# Side-chain substitutions in a nanobody against a bacterial SEC-C motif-containing protein

The nanobody covers a largely helical surface of a bacterial SEC-C motif-containing protein, together with adjoining loops and strands that carry aromatic and aliphatic side chains. Nothing here is measured: all structures and binding outcomes come from computation.

Target sequence: MKESMDTCPCGSGKAFSECCEPFIRRTSKPHTAEQLMRSRFSAYTLNEVDYLWETHHPNYRAGLTKEAISHSAKNTDWTRLDVLDHQWTENSTTAIVEFKAFFNENGKEQNLHERSNFVKEGDQWLYTDGDFNPQRASNKTIGRNDPCPCGSGKKYKKCCGR

Starting nanobody: EVQLQESGGGLVQAGGSLRLSCAASGSTFSNNYMGWYRQAPGKQREVVAVIFNDGVLYYVDSVKGRFTISRDNAKNTVYLQMNSLKPEDTAVYYCNVSYLYGGYRAEWGKGTLVTVSS

A model of the two together, with the target as the first chain:
């Protein structure tokens, strides 16, 4: 792995300073929903609570607090992001980004698979909501011997799948 | 496809107590949290109390010292013990399970009405 300062946490392969940092520091705005999604992942790994709050659409924050964001970011060891699909066209005000976000828990790598919705208001892309188990991407089938998606470290058949 | 079932609401006199419970069923992921929220007539839904999966608690100031949130992870159930109830606590109380992992998803119960009479 290259030095961490040369590589953006979002997994783009670019330097942080040329990828997500300008967005998180507000010196530039994401042009696409994918750029926003990547910057929000980087912000989670860096505990950038205000950025995460400000880039989440206010009408979709029901139940969310800055304290919850901070707690989640500090207590999740996010390791990488795989962007799987980006449904967007030039001049669209809506977009979908499908991704897997990976984290370590109990000594094992786990992932969340989400299909996320985004809207553009003025010049700003905003995250709205997502489907944590997208039917098209997840296929909904977990092998009996696969790691349990709950993060227990047990096989599926011995945990959520019994 | 998390499903939430609230119970324990009702009519109570000021100064009284109620205990709300909410059982969640379906798949869950690590690092979720559960909470209670309320919506009074003509107001926006507000957070009342949250309990994280590691046991850390949050309460809105107006209920501190009167309400206690707890959870039973084996039953995937969250409770709200409401003591010293006041008429201004009258609201529909909603249970919530939230997932916050690079995105945000909340599942909500249908709500249970709590009415506090003077």
């Amino acid at each position: 792995m290259k030095e961490s300062m040369d590589t953006c946490p979002c997994g783009s392969g670019k330097a942080f300073s040329e990828c997500c940092e300008p967005f998180i520091r507000r010196t530039s705005k994401p042009h696409t929903a994918e750029q926003l999604m990547r910057s929000r992942f980087s912000a989670y790994t860096l505990n950038e609570v205000d950025y995460l709050w400000e880039t989440h659409h206010p009408n979709y924050r029901a139940g969310l607090t800055k304290e919850a964001i901070s707690h989640s970011a500090k207590n999740t060891d996010w390791t990488r992001l795989d962007v799987l699909d980006h449904q967007w066209t030039e001049n669209s005000t809506t977009a979908i980004v499908e991704f897997k976000a990976f984290f370590n828990e109990n000594g094992k790598e786990q992932n969340l698979h989400e299909r996320s919705n985004f809207v553009k208001e003025g010049d700003q892309w905003l995250y709205t909501d997502g489907d944590f188990n997208p039917q098209r991407a997840s296929n909904k089938t977990i092998g009996r011997n696969d790691p349990c998606p709950c993060g227990s470290g047990k096989k599926y058949k011995k945990c959520c799948g019994r | 496809e998390v499903q939430l079932q609230e119970s324990g609401g009702g009519l109570v006199q000021a100064g009284g107590s109620l205990r709300l419970s909410c059982a969640a069923s379906g798949s869950t992921f690590s690092n979720n949290y559960m909470g209670w929220y309320r919506q009074a007539p003509g107001k926006q839904r507000e957070v009342v109390a949250v309990i994280f999966n590691d046991g850390v608690l949050y309460y809105v100031d107006s209920v501190k010292g009167r309400f206690t949130i707890s959870r039973d992870n084996a039953k995937n159930t969250v409770y709200l013990q409401m003591n010293s109830l006041k008429p201004e606590d009258t609201a529909v109380y909603y249970c919530n399970v939230s997932y916050l992992y690079g995105g945000y998803r909340a599942e909500w119960g249908k709500g249970t009405l709590v009415t506090v009479s003077s």

Numbering is sequential along each chain and follows no antibody scheme. Every substitution is in the binder. Each variant is built on, and compared with, the working design, the best found up to that point.

## 1. G102W+A106Y

In CDR3, G102 only grazes target R40, Y44 and W78, and A106 grazes target A62. Replacing both with aromatics is predicted to be damaging. The variant has no reliable modelled pose, so crowding by either ring is only a conjecture.

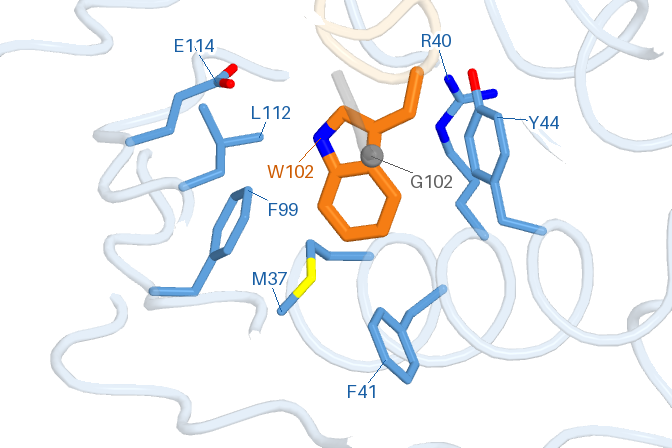
G102W near target R40, F41 and Y44, with the old side chain gray, the new one orange and target residues blue. Dashes in these pictures mark polar contacts in a single prediction; the text counts only contacts that most of the models share.

## 2. F29N+Y99R

F29 in CDR1 rests on target L112, and Y99 in CDR3 on target F132. Predicted binding is improved, and this becomes the working design. N29 makes no stable contact, while R99 reaches both L112 and F132. Arginine's long chain and flat, charged tip may suit these neighbours, although the pair does not isolate its contribution.

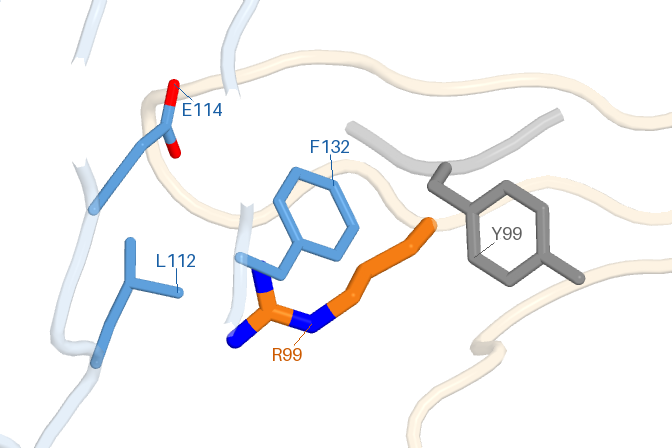
Y99R with target L112, E114 and F132.

## 3. F52L

F52 in CDR2 lies against target A68 and H71. Leucine here is predicted to diminish binding. It retains only H71, which binder D54 and V56 release, and new contacts from binder Y33, L57 and Y104 evidently fail to compensate. A flat ring may fit this helix face better.

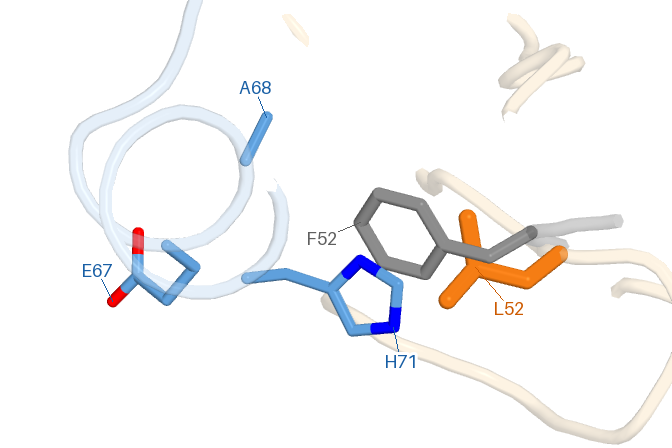
F52L with target E67, A68 and H71.

## 4. L100V+Y104F

In CDR3, L100 contacts target L64, A68, I69 and S72. Y104 contacts target H56, A62 and L64, and hydrogen-bonds to A62, L64 and Y127. Predicted affinity decreases. The pose moves, leaving V100 on target Y44 and F104 on L64 alone. Shorter reach, the missing hydroxyl or both could be responsible.

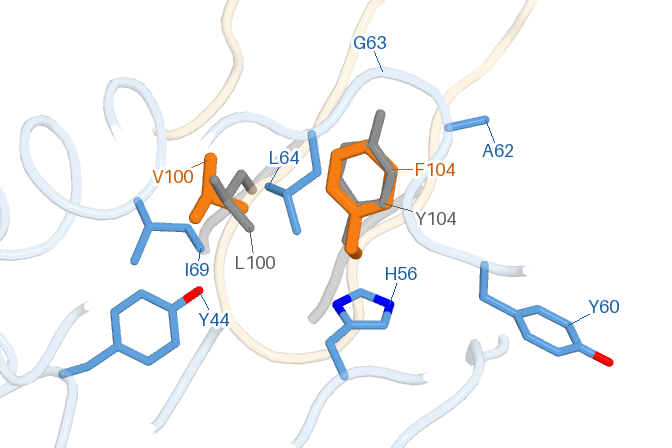
L100V+Y104F with target Y44, H56, A62, L64 and I69.

## 5. G102L

Binder G102 has no side chain and scarcely meets target R40, Y44 and W78. Leucine is predicted to be advantageous and is carried forward. It settles against target F41, Y44, W78 and F99, probably filling an aromatic pocket that glycine leaves empty and burying nonpolar surface.

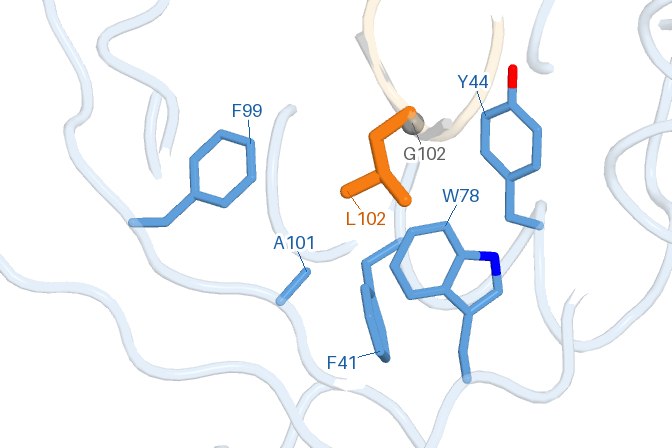
G102L with target F41, Y44, W78 and F99.

## 6. N29F+Y101L

Binder N29 has no lasting contact, while Y101 in CDR3 lies on target W78 and L112. The pair is predicted to boost binding, and both substitutions enter the working design. The restored F29 stays unengaged, whereas L101 meets target T76, W78 and F103. This suggests a better fit for leucine, though an indirect effect of F29 remains possible.

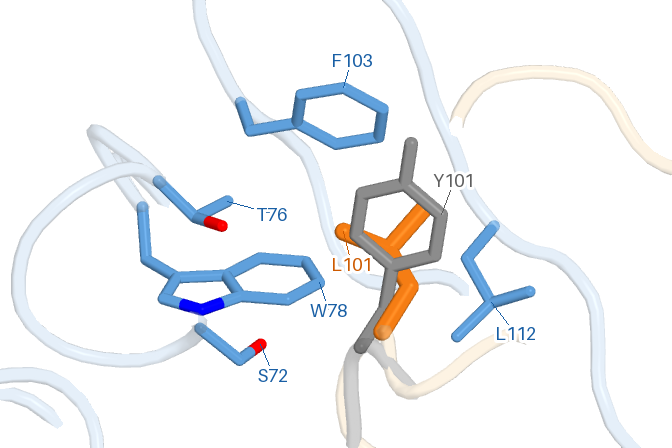
Y101L with target T76, W78, F103 and L112.

## 7. Y33W+Y104R

Y33 in CDR1 touches target A68, and Y104 holds the target loop around A62. By the model, this variant is much less likely to bind. W33 keeps A68, but R104 loses target H56 and Y127 while hydrogen-bonding to the R61 and A62 backbone. The binder shifts and sheds other contacts, perhaps because arginine cannot reproduce tyrosine's fit.

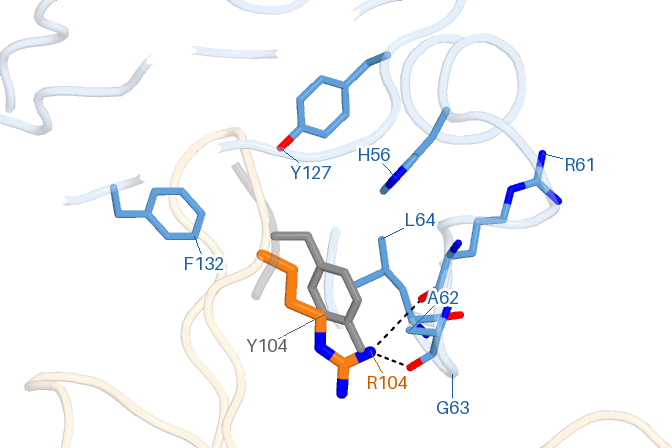
Y104R with target H56, R61, A62, L64 and Y127.

## 8. D54T+L100F

D54 in CDR2 hydrogen-bonds to target H71, and L100 sits between target L64 and S72. Predicted binding is sharply reduced. T54 loses the bond, F100 trades A68 for target Y44, and binder F52, V56 and R99 each lose a contact. The ring may be too bulky, but the lost polar bond could also matter.

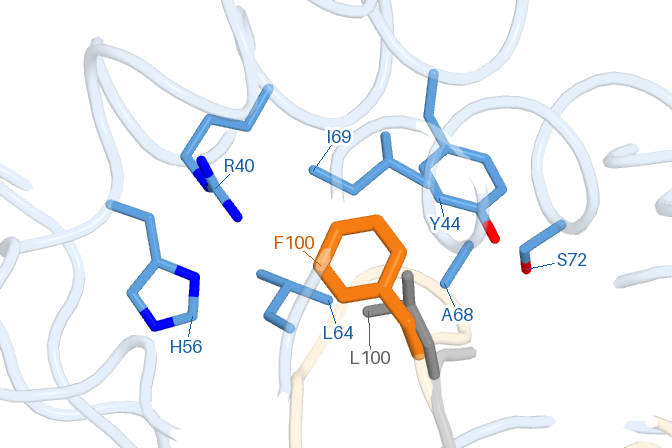
L100F with target Y44, L64, A68, I69 and S72.

## 9. R99G+L102G

Binder R99 leans on target F132, and L102 fills the aromatic pocket, its backbone bonded to target Y44. Removing both side chains is predicted to be severely damaging. The glycines merely brush the target and the pose changes, consistent with lost packing and a more flexible CDR3.

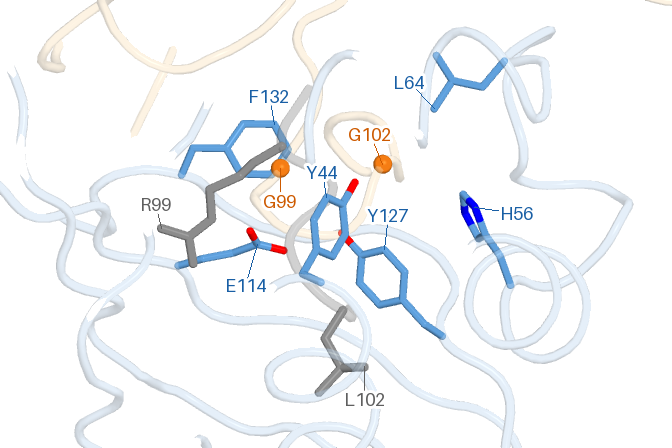
R99G+L102G, with the old binder laid onto the new pose, near target Y44, L64 and F132.

## 10. R99Y

This reversion alone replaces binder R99, which contacts target F132. Predicted affinity decreases. Tyrosine still touches F132; elsewhere, binder Y33 and L102 gain contacts and Y104 loses its packing on target A62. The comparison favors arginine, but the contacts do not clearly explain why.

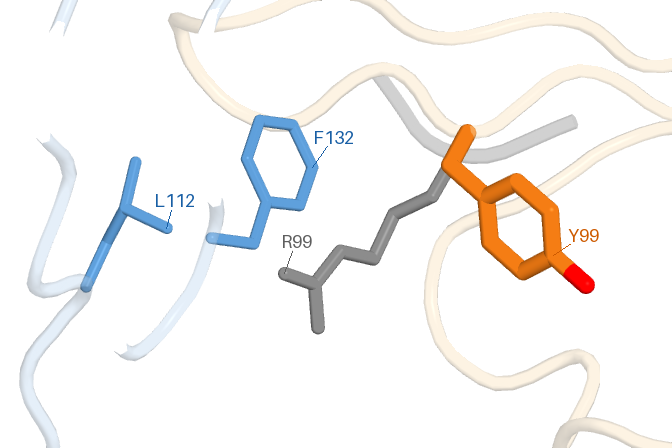
R99Y with target L112 and F132.

## 11. F52Y+Y104D

Binder F52 covers target A68 and H71, while Y104 spans target H56, A62, L64 and Y127. The pair is predicted to diminish binding greatly. Y52 preserves both contacts, but D104 keeps only L64 and the pose moves, despite a new salt bridge from binder R99 to target E105. The short, charged aspartate is the likelier cause.

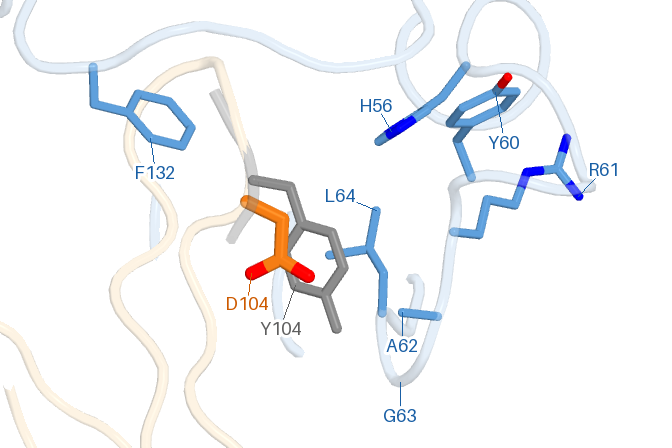
Y104D with target H56, A62, G63 and L64.

## 12. N32S+R99G

N32 in CDR1 has no persistent target contact, and R99 rests on target F132. Predicted binding falls steeply. No dependable pose emerges, so the cause is uncertain, although glycine at 99 again accompanies a large loss.

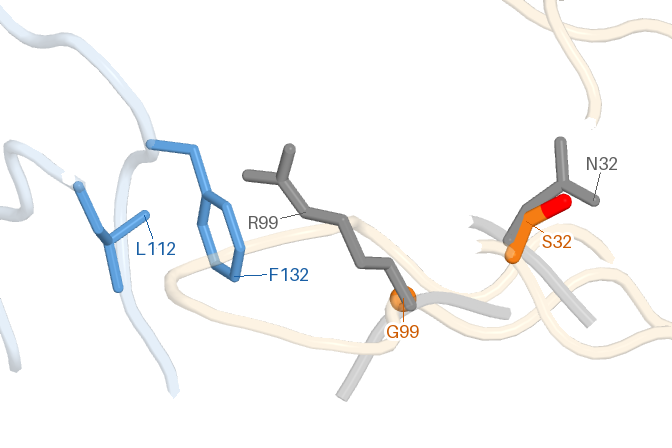
N32S+R99G, laid onto the earlier design's pose, near target L112 and F132.

## 13. Y33R

Binder Y33 lies against target A68. Arginine here makes binding far less likely, by the model. R33 hydrogen-bonds to the target G63 backbone instead, and framework V47 loses target T65. A long, positively charged chain may suit this spot poorly, though these small contact changes hardly explain so large an effect.

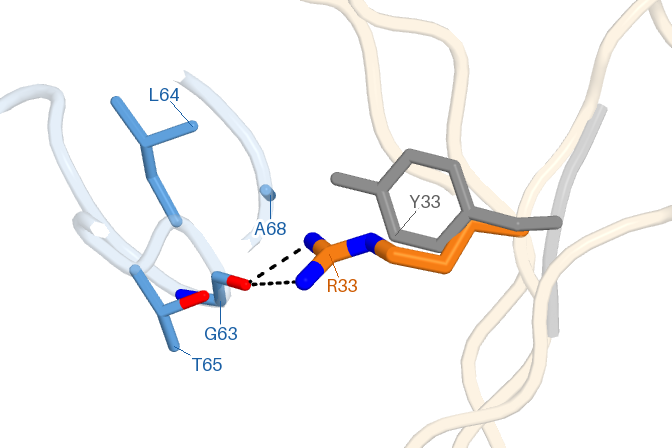
Y33R with target G63, T65 and A68.

## 14. Y33I+Y104V

Two binder tyrosines are replaced: Y33, on target A68, and Y104, on the target loop around A62. Predicted affinity decreases greatly. The model cannot place the variant with confidence. Valine plausibly lacks the reach and polar group needed at 104, but I33 may share the blame.

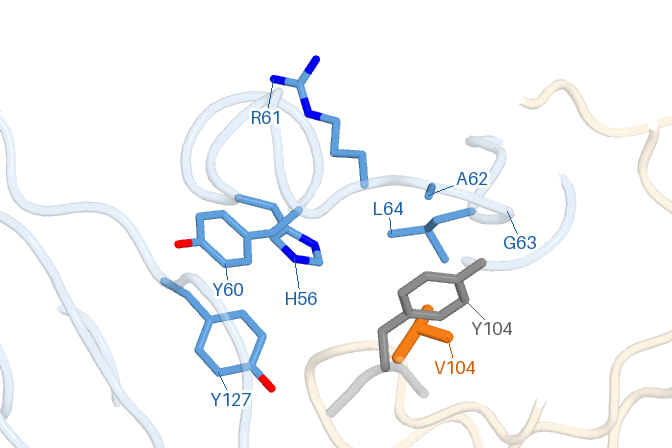
Y104V with target H56, A62, L64 and Y127.

## 15. N53D+L102F

N53 in CDR2 skims target H71, and L102 occupies the aromatic pocket. The pair is predicted to be tolerated, with no clear gain, so the working design stands. D53 remains marginal. F102 adds target M37 and R40 but loses L112, and binder R99 leaves F132. The pocket apparently accepts either hydrophobic side chain.

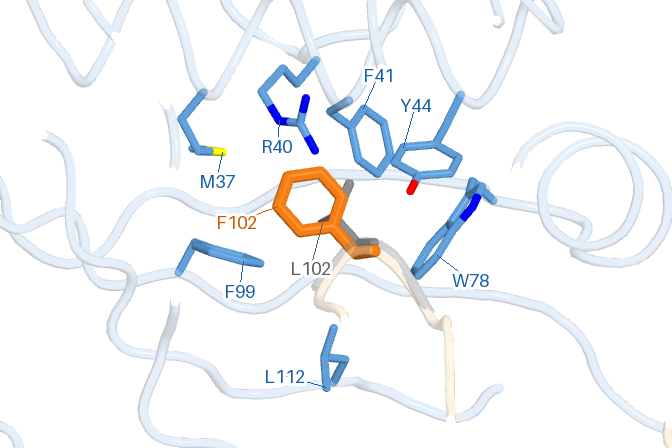
L102F with target M37, R40, F41, Y44, W78 and F99.

## 16. L100I+L101P

Binder L100 packs along the target helix and makes a backbone hydrogen bond to S72; L101 touches target T76, W78 and F103. Predicted binding is strongly reduced. I100 loses S72, and P101 retains only W78. Isoleucine's branching near the backbone and proline's rigid ring could each distort CDR3.

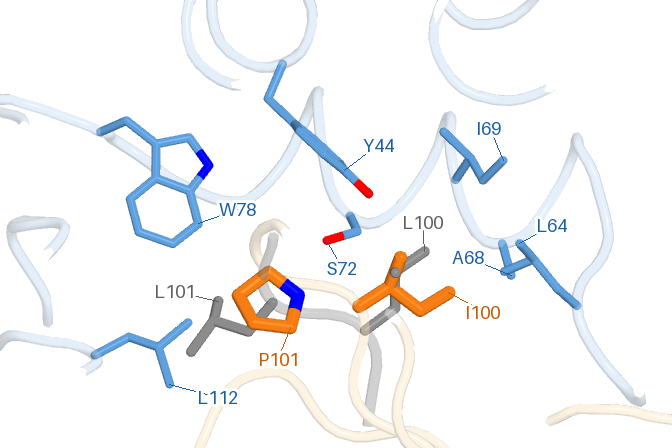
L100I+L101P with target L64, I69, S72 and W78.

## 17. Y33D+F52H

Binder Y33 and F52 both touch target A68, and F52 also meets H71. Predicted binding is essentially unchanged, and the pair is not adopted. D33 has no stable contact, while H52 keeps H71 and hydrogen-bonds to target E67. That bond, or a new salt bridge from binder R99 to target E105, may offset the lost packing.

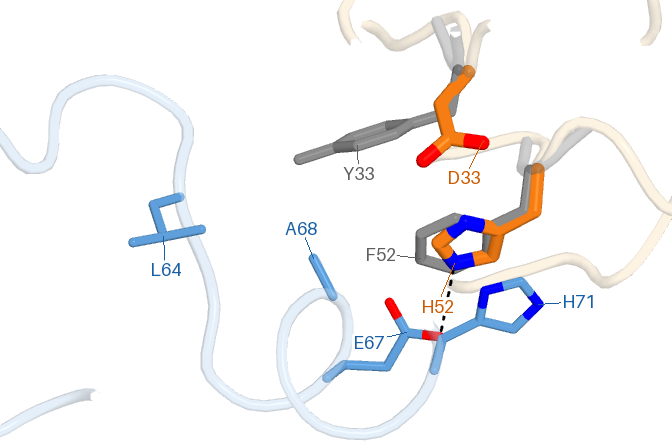
Y33D+F52H with target E67, A68 and H71.

## What the predictions favor

The best design is variant 6, which differs from the start by Y99R+Y101L+G102L. It has a confidently modelled interface and is predicted to bind far better.

Final nanobody: EVQLQESGGGLVQAGGSLRLSCAASGSTFSNNYMGWYRQAPGKQREVVAVIFNDGVLYYVDSVKGRFTISRDNAKNTVYLQMNSLKPEDTAVYYCNVSRLLLGYRAEWGKGTLVTVSS

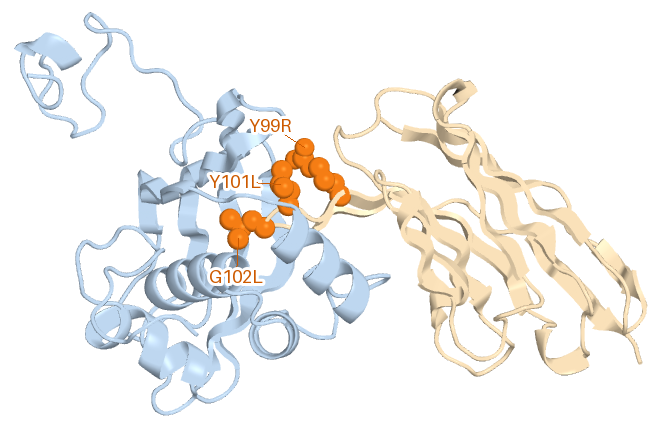
The final complex, with the target pale blue, the binder pale orange and side chains that differ from the start as orange spheres.

CDR3 carries most of the interface. The predictions favor leucine or phenylalanine at binder position 102, in the pocket of target F41, Y44, W78 and F99, and arginine over tyrosine at 99, beside target F132. They also favor leucine at 100 against the target helix, leucine at 101 beside target W78, and tyrosine at 104 for packing and hydrogen bonding around target A62. Those three preferences rest on paired substitutions and are less certain.

Outside CDR3, a ring at binder position 52 appears to suit target H71, to which binder D54 hydrogen-bonds, and framework Y37 and W108 cover target G63. Binder Y33 is dispensable at least when aspartate replaces it alongside H52.

The predictions argue against R33, L52 and G102 in the binder and, more tentatively, against G99, P101, the G102W+A106Y pair and the tested replacements of L100 and Y104.